Interviewer: What is the target?

Designer: YggL, a 50S ribosome-binding protein from Kingella, or possibly one domain of it. The site is an exposed strand edge beside a helix bearing hydrophobic and acidic side chains.

Interviewer: The target sequence is MMPIYHRSISNHRLKKLNSRQRKKFHLGEFTCLDFSVKGALLPKFHNTKSTTLFMDNLIDFIENHKIHMGGSIHLENGDFELIFDHKRTLTLQDKDLIINWLMKRYDVAQLVSSDLFNAYYGDVSAYEIYPHIHK

The starting 64-residue minibinder is LAFDDGESEEDALRQDPRRFRVRVLNPQGEEFLFVLNRSTIEERRAFVAALRAAGFPIQFLPPQ

In silico complex, binder last:
């Protein structure tokens, strides 16, 4: 079973593709989902050592869970922007794991996140929409 | 755009296989740390190229 995230491809047409074609086009069971995060560190951590440590801790955490991340942090004010993906698709459980880890951080002051969005067929504006305010 | 070890760009692209880090100084003097985990050399090269296109010239900084 696979939902279609883009209206240009129907479930009926999707069933006509073989597994190799679905994998090639990132459809059906090979759908890829991403999400993004913005946040900031508490003022006492607005320095290069603390901002670097936060990013290193985050990288270690996601490496342990085999998740891909690209991101940036402003070294002097602690504002960060992150995008998470997976070679397979991300799940809500993966997102919850990441959000929970960030929420428990002693150094994080602000945290917002996007919905999960389709990396290949989703609306490109999804990268800039943050409907979930966590801190 | 700055690499931590004072080595050539090609050597910097081969840093830690688990993660790629680059320090970036924008024209206003603000410093950022950009990271990619689980990246190939080609992905790292493309990432650096994108930073240059956005106006972050390459700089070599002394080791931390």
């Amino acid at each position: 079973m696979m939902p279609i995230y883009h209206r240009s491809i129907s479930n009926h047409r999707l069933k006509k593709l073989n597994s190799r074609q679905r994998k090639k086009f990132h459809l059906g069971e090979f759908t890829c989902l991403d999400f993004s995060v913005k946040g900031a560190l508490l003022p006492k951590f607005h320095n290069t050592k603390s901002t670097t440590l936060f990013m290193d801790n985050l990288i270690d955490f996601i490496e342990n869970h085999k998740i891909h991340m690209g991101g940036s942090i402003h070294l002097e004010n602690g504002d960060f922007e992150l995008i998470f993906d997976h070679k397979r698709t991300l799940t809500l459980q993966d997102k919850d794991l990441i959000i929970n880890w960030l929420m428990k951080r002693y150094d994080v002051a602000q945290l917002v996140s996007s919905d999960l969005f389709n990396a290949y067929y989703g609306d490109v504006s999804a990268y800039e929409i943050y409907p979930h305010i966590h801190k | 755009l700055a690499f931590d070890d004072g080595e050539s760009e090609e050597d910097a692209l081969r840093q830690d296989p688990r993660r790629f880090r680059v320090r970036v100084l924008n024209p206003q003097g603000e410093e950022f740390l950009f990271v990619l985990n689980r990246s190939t050399i080609e992905e790292r090269r493309a990432f650096v190229a994108a930073l240059r296109a956005a106006g972050f010239p390459i700089q070599f900084l002394p080791p931390q």

How do they meet?

Designer: The binder's second strand pairs with the target's backbone from Met69 to Leu75, while binder arginines reach the helix's Asp56, Asp60 and Glu63. All structures and outcomes here are predictions, with no measurements behind them.

Interviewer: I'll name substitutions in the binder, and their contacts on the target. One candidate has arginine 21 to tyrosine and arginine 38 to tyrosine. These arginines form salt bridges with Asp56 and Glu63, respectively. Is predicted binding better or worse?

Designer: Worse. Tyr21 packs along the helix and hydrogen-bonds to Asp56, and Tyr38 touches Glu63 and His68. Both original salt bridges disappear, which probably hurts beside an acidic helix.

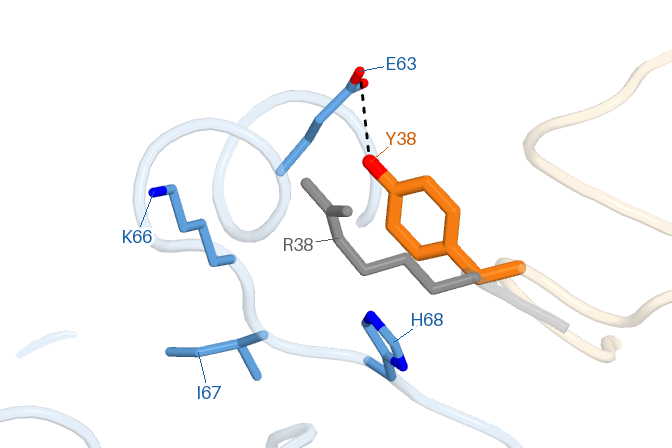
Arginine 38 to tyrosine near target Glu63 and His68, with the old side chain gray, the new orange and target residues blue. The close-ups each come from a single predicted structure, whose polar contacts are dashed; some don't hold up in repeat predictions, and the text doesn't count them.

Interviewer: Take glutamate 30 to glutamine and asparagine 37 to glutamine. Glu30 touches His74; Asn37 hydrogen-bonds to Glu63 and the Ile67 and Met69 backbone. Beneficial, detrimental or neutral?

Designer: Detrimental, as modelled. Gln30 keeps its contact, but Gln37 loses the side-chain bonds to the target's backbone, perhaps because it is too long.

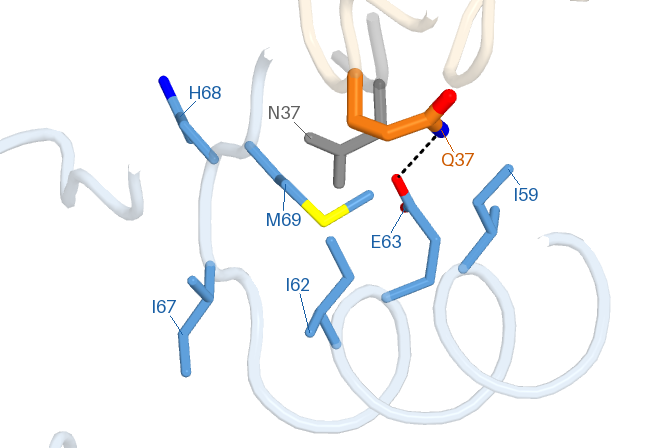
Asparagine 37 to glutamine beside target Glu63, Ile67 and Met69.

Interviewer: Glu31 pairs with Leu75, and Phe32 rests against His74. With glutamate 31 to methionine and phenylalanine 32 to isoleucine, does the binder hold on more tightly?

Designer: Seemingly not; its predicted grip loosens. Both positions keep their contacts, but binder Leu33 leaves target Thr52 and Met55, suggesting the strand sits differently.

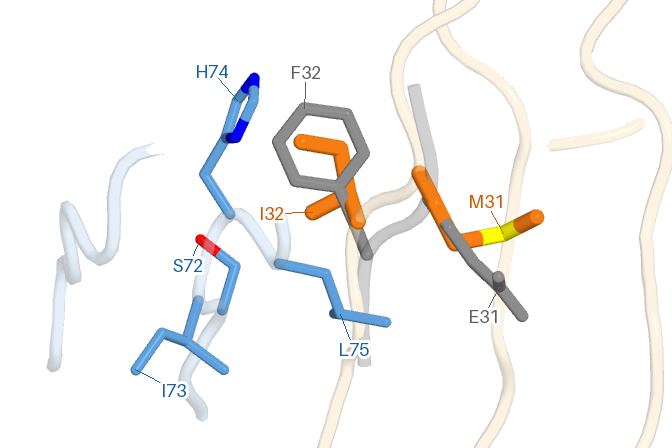
Glutamate 31 to methionine and phenylalanine 32 to isoleucine near target His74 and Leu75.

Interviewer: Leu33 packs among Thr52, Met55 and Leu75; Phe34 lies against Ser72. What's your verdict on leucine 33 to alanine with phenylalanine 34 to leucine?

Designer: A large predicted hindrance. Leu34 still touches Ser72, but Ala33 no longer reaches Thr52 and probably leaves that largely hydrophobic pocket underfilled.

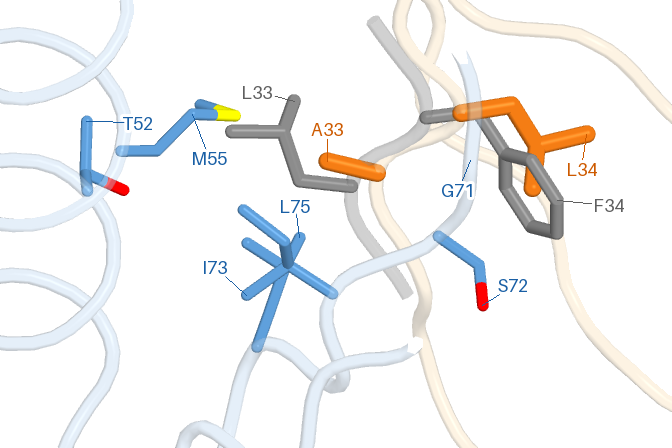
Leucine 33 to alanine and phenylalanine 34 to leucine by target Thr52, Met55 and Ser72.

Interviewer: Arg18 only grazes Glu63, while Leu33 occupies that pocket. Is binding impaired by arginine 18 to glutamine with leucine 33 to lysine?

Designer: Yes, severely in the prediction, and no reliable pose emerges. Burying lysine's charge is the likelier problem.

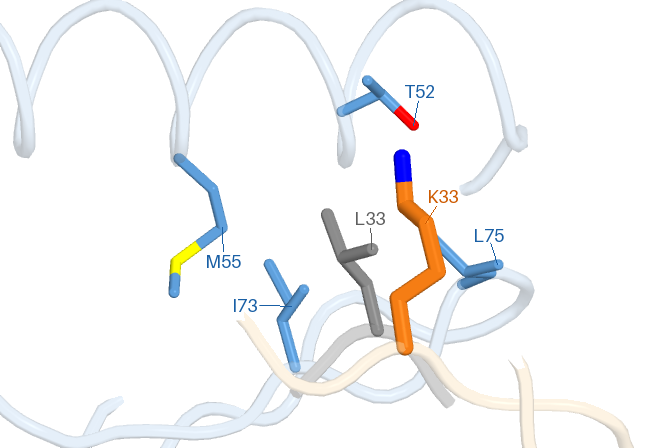
Leucine 33 to lysine, overlaid on the earlier pose near target Met55 and Leu75.

Interviewer: Arg19 forms salt bridges with Asp56 and Asp60, and Glu30 touches His74. Tell me whether arginine 19 to lysine with glutamate 30 to leucine does better or worse than the running best.

Designer: Far worse, computationally; the binder's placement becomes uncertain. Lysine keeps the charge but may not span two acids as arginine can. Leu30 could equally be responsible.

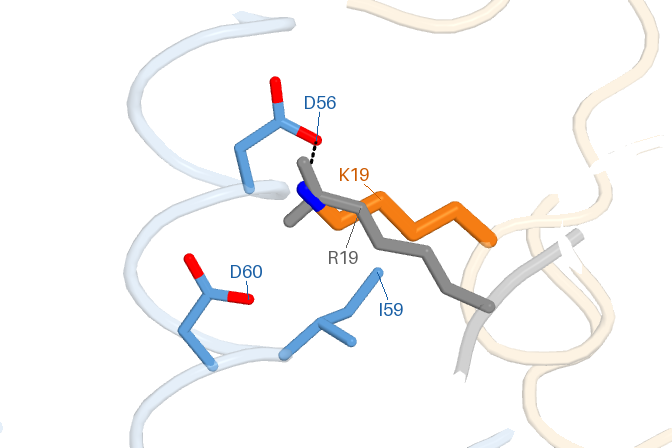
Arginine 19 to lysine near target Asp56, Ile59 and Asp60.

Interviewer: Choose a label for glutamate 30 to phenylalanine with arginine 38 to glycine, replacing the residues against His74 and Glu63.

Designer: Strongly detrimental by prediction, with no dependable complex. Glycine cannot form a salt bridge and may loosen the loop, though its effect isn't separable from phenylalanine's.

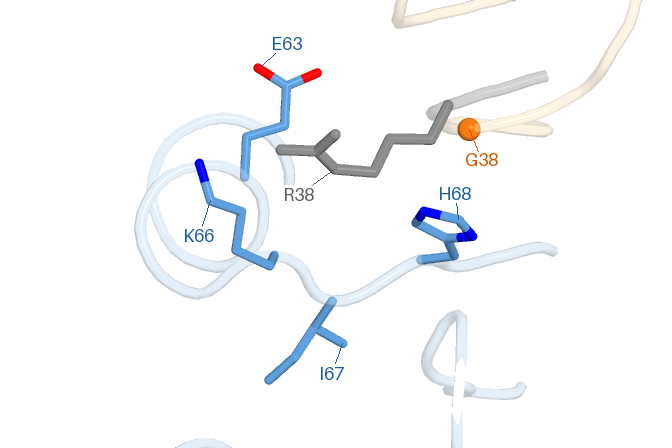
Arginine 38 to glycine near target Glu63, Lys66 and His68.

Interviewer: Val35 packs against Met55, Ile59 and Gly71, and Arg38 pairs with Glu63. Do valine 35 to serine and arginine 38 to histidine tighten the hold?

Designer: Seemingly not; the modelled grip weakens greatly, and the pose is unsettled. Serine probably covers the hydrophobic patch poorly, and mostly neutral histidine is an unlikely substitute for arginine.

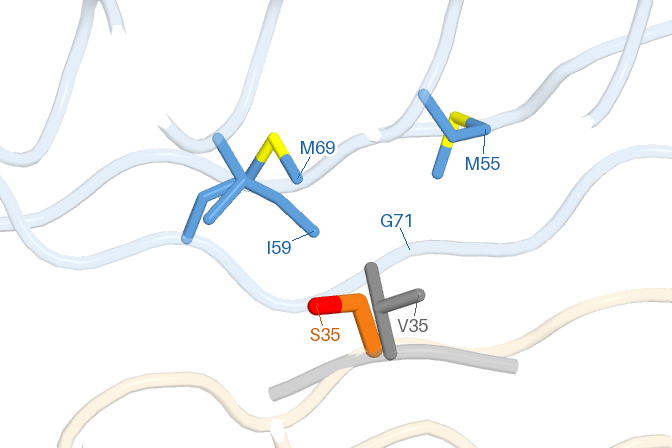
Valine 35 to serine, overlaid on the earlier pose beside target Met55 and Ile59.

Interviewer: Are valine 35 to methionine and asparagine 37 to lysine a help or a hindrance? The originals contact Met55 and Ile59, and the backbone around Met69, respectively.

Designer: A major predicted hindrance, leaving no convincing pose. Both replacements are longer and may crowd the space between the target's strand and helix.

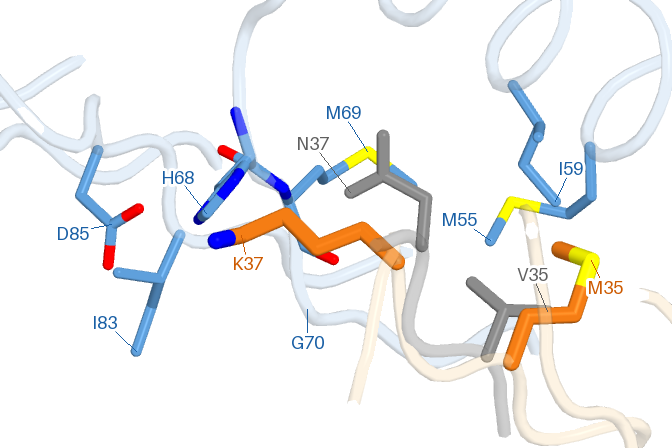
Valine 35 to methionine and asparagine 37 to lysine, overlaid on the earlier pose near target Ile59 and Met69.

Interviewer: Leu33 sits against Met55, and Asn37 bonds to Ile67 and Met69. Do leucine 33 to histidine and asparagine 37 to phenylalanine impair binding?

Designer: Yes, greatly, in a prediction that cannot place the binder reliably. A polar ring in the pocket and a nonpolar one at a hydrogen-bonding site both look mismatched.

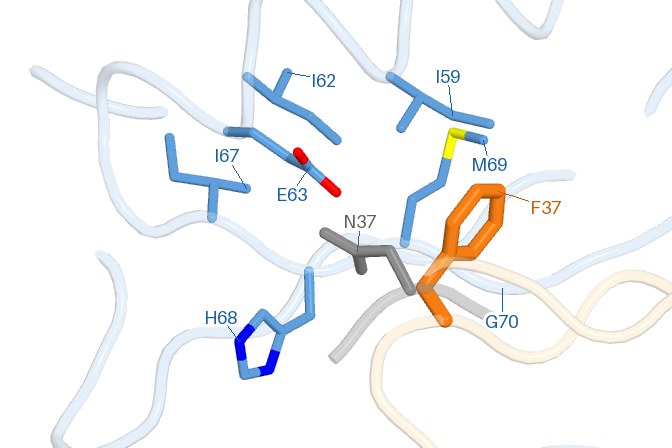
Asparagine 37 to phenylalanine near target Ile62, Ile67 and Met69.

Interviewer: Phe32 touches His74, and Asn37 has those backbone partners. Better or worse with phenylalanine 32 to valine and asparagine 37 to glutamine?

Designer: Much worse, as computed. Val32 still touches His74, but glutamine again loses the side-chain bonds to the backbone. That repetition suggests asparagine's length matters.

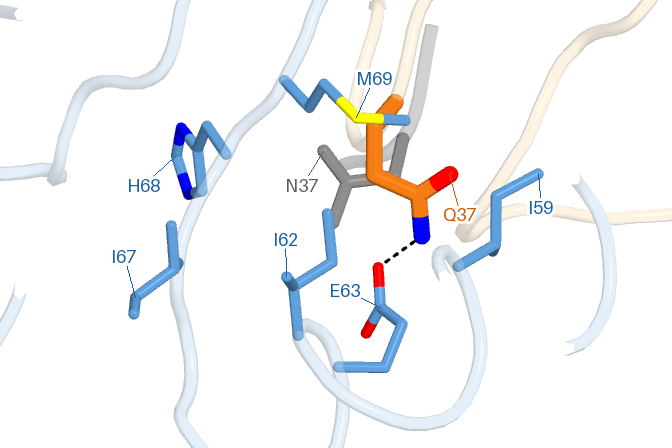
Asparagine 37 to glutamine near target Ile59, Glu63 and Met69.

Interviewer: Glu7 has no lasting target contact, and Arg23 leans on Leu75. How would you label glutamate 7 to isoleucine with arginine 23 to alanine?

Designer: Beneficial in the prediction, so this becomes the running best. Neither new residue steadily touches the target, but binder Phe3 now meets Leu75, while binder Arg19 loses its bridge to Asp56. Trimming the arginine may make room for a more hydrophobic partner, though neither substitution is isolated.

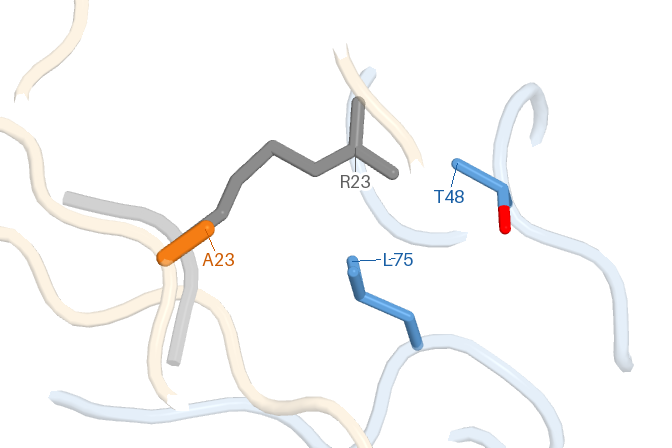
Arginine 23 to alanine near target Thr48 and Leu75.

Interviewer: On that design, neither Asp5 nor Val22 steadily contacts the target. Do aspartate 5 to threonine and valine 22 to leucine give a tighter hold?

Designer: Seemingly yes; predicted binding improves, and both carry forward. They also stay off the target, but binder Ala2 gains target Thr48. The binder's N-terminus may settle more favorably, an indirect effect at most.

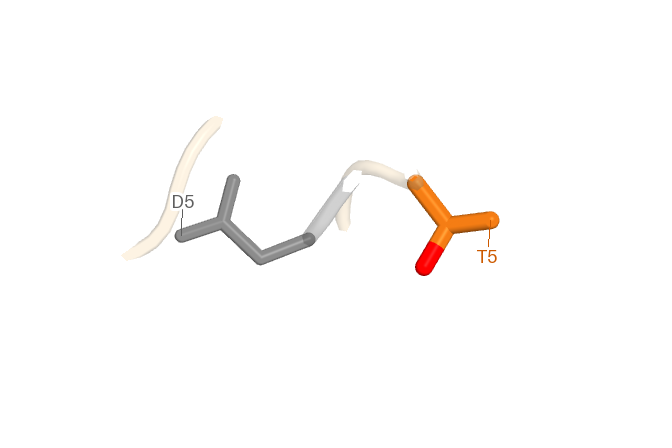
Aspartate 5 to threonine, with the old binder overlaid on the new pose and no target residue close enough to show.

Interviewer: Your verdict on glutamate 9 to arginine with glutamine 15 to arginine? Neither original has a stable target contact.

Designer: A large hindrance, as modelled, without a trustworthy pose. The contacts don't explain it; added positive charge might disturb the binder's own fold.

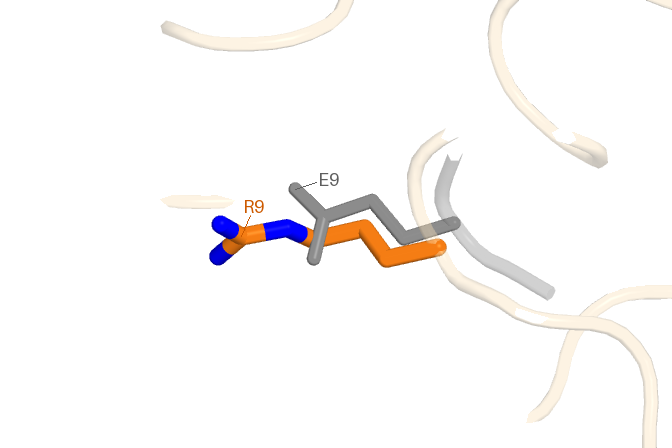
Glutamate 9 to arginine, with no target residue close enough to show.

Interviewer: Glu9 is off the interface, and Phe32 now packs against Ile73 and His74. Is binding impaired by glutamate 9 to arginine with phenylalanine 32 to arginine?

Designer: Yes, predicted binding falls sharply, and the pose is again uncertain. Arg9 recurs, which makes it a suspect.

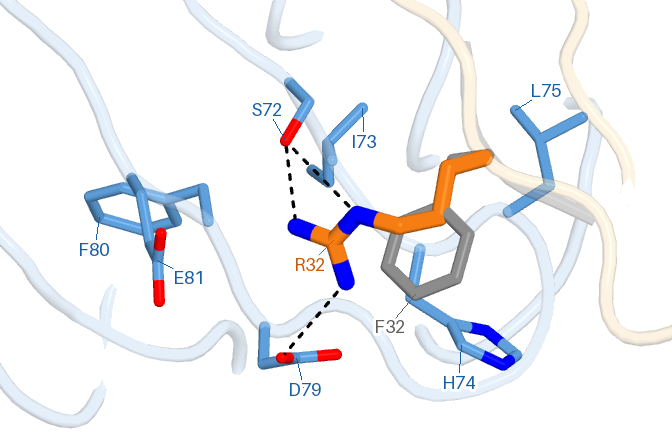
Phenylalanine 32 to arginine near target Ile73, His74 and Asp79.

Interviewer: Leu33 contacts Thr52, Met55, Ile73 and Leu75; Phe47 has no steady target partner. Does leucine 33 to phenylalanine with phenylalanine 47 to methionine fare better or worse?

Designer: Far worse by prediction, with no well-defined placement. The ring may be too bulky for the pocket, or Met47 may unsettle the binder's fold.

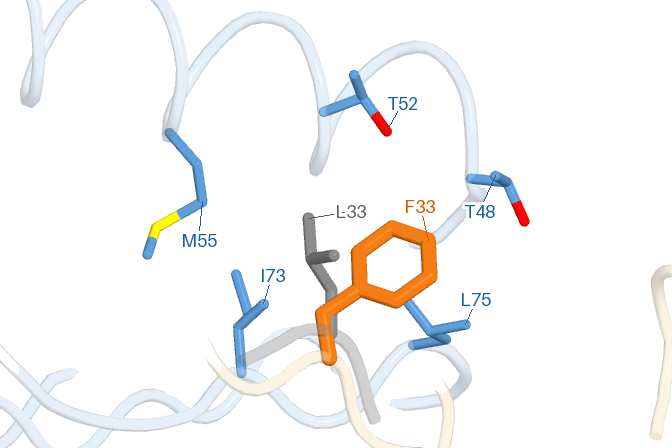
Leucine 33 to phenylalanine among target Thr52, Met55, Ile73 and Leu75.

Interviewer: Glu10 has no regular target contact, while Phe32 covers Ile73 and His74. Which label fits glutamate 10 to arginine with phenylalanine 32 to arginine?

Designer: Detrimental, as computed, although Arg32 keeps that packing, hydrogen-bonds to Ser72 and forms a salt bridge with Asp79. Arg10 stays off the target, and the contacts don't explain the loss. The milder decline does add to the suspicion of Arg9.

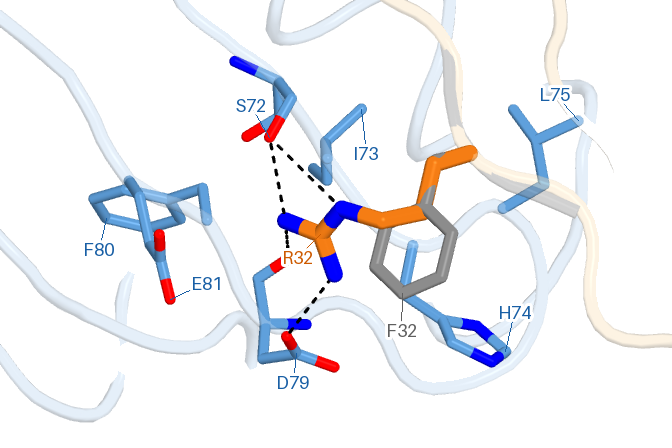
Phenylalanine 32 to arginine beside target Ser72, His74 and Asp79.

Interviewer: Which design is best overall?

Designer: The one combining aspartate 5 to threonine, glutamate 7 to isoleucine, valine 22 to leucine and arginine 23 to alanine. It has a confident interface and is predicted to bind far better than the start: LAFDTGISEEDALRQDPRRFRLAVLNPQGEEFLFVLNRSTIEERRAFVAALRAAGFPIQFLPPQ

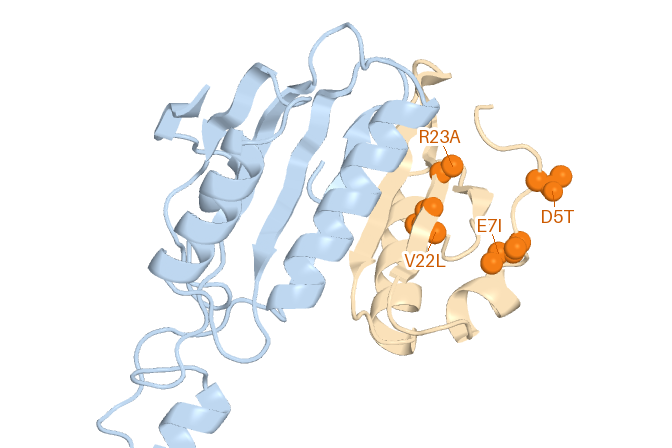
The final complex, with the target pale blue, the binder pale orange and side chains changed from the start as orange spheres.

Interviewer: What does this target want from a binder?

Designer: The predictions favor a strand whose positions 31, 33, 35 and 37 pair with target Leu75, Ile73, Gly71 and Met69. They prefer leucine at 33 and valine at 35 against the helix, phenylalanine at 32 over His74, and asparagine at 37 to bond with the backbone. Binder Arg19 supplies charge for target Asp60 and Glu63. Arg38 and Glu30 look worth keeping, against target His68 and His74. The gains accompany changes outside that strand, with binder Ala2 and Phe3 reaching target Thr48 and Leu75.

Since substitutions come in pairs, individual blame is uncertain. Still, the predictions argue against resizing 33, 35 or 37, making 33 or 35 polar, removing arginines that face the acidic helix, or swapping the binder's first-helix glutamates for arginine.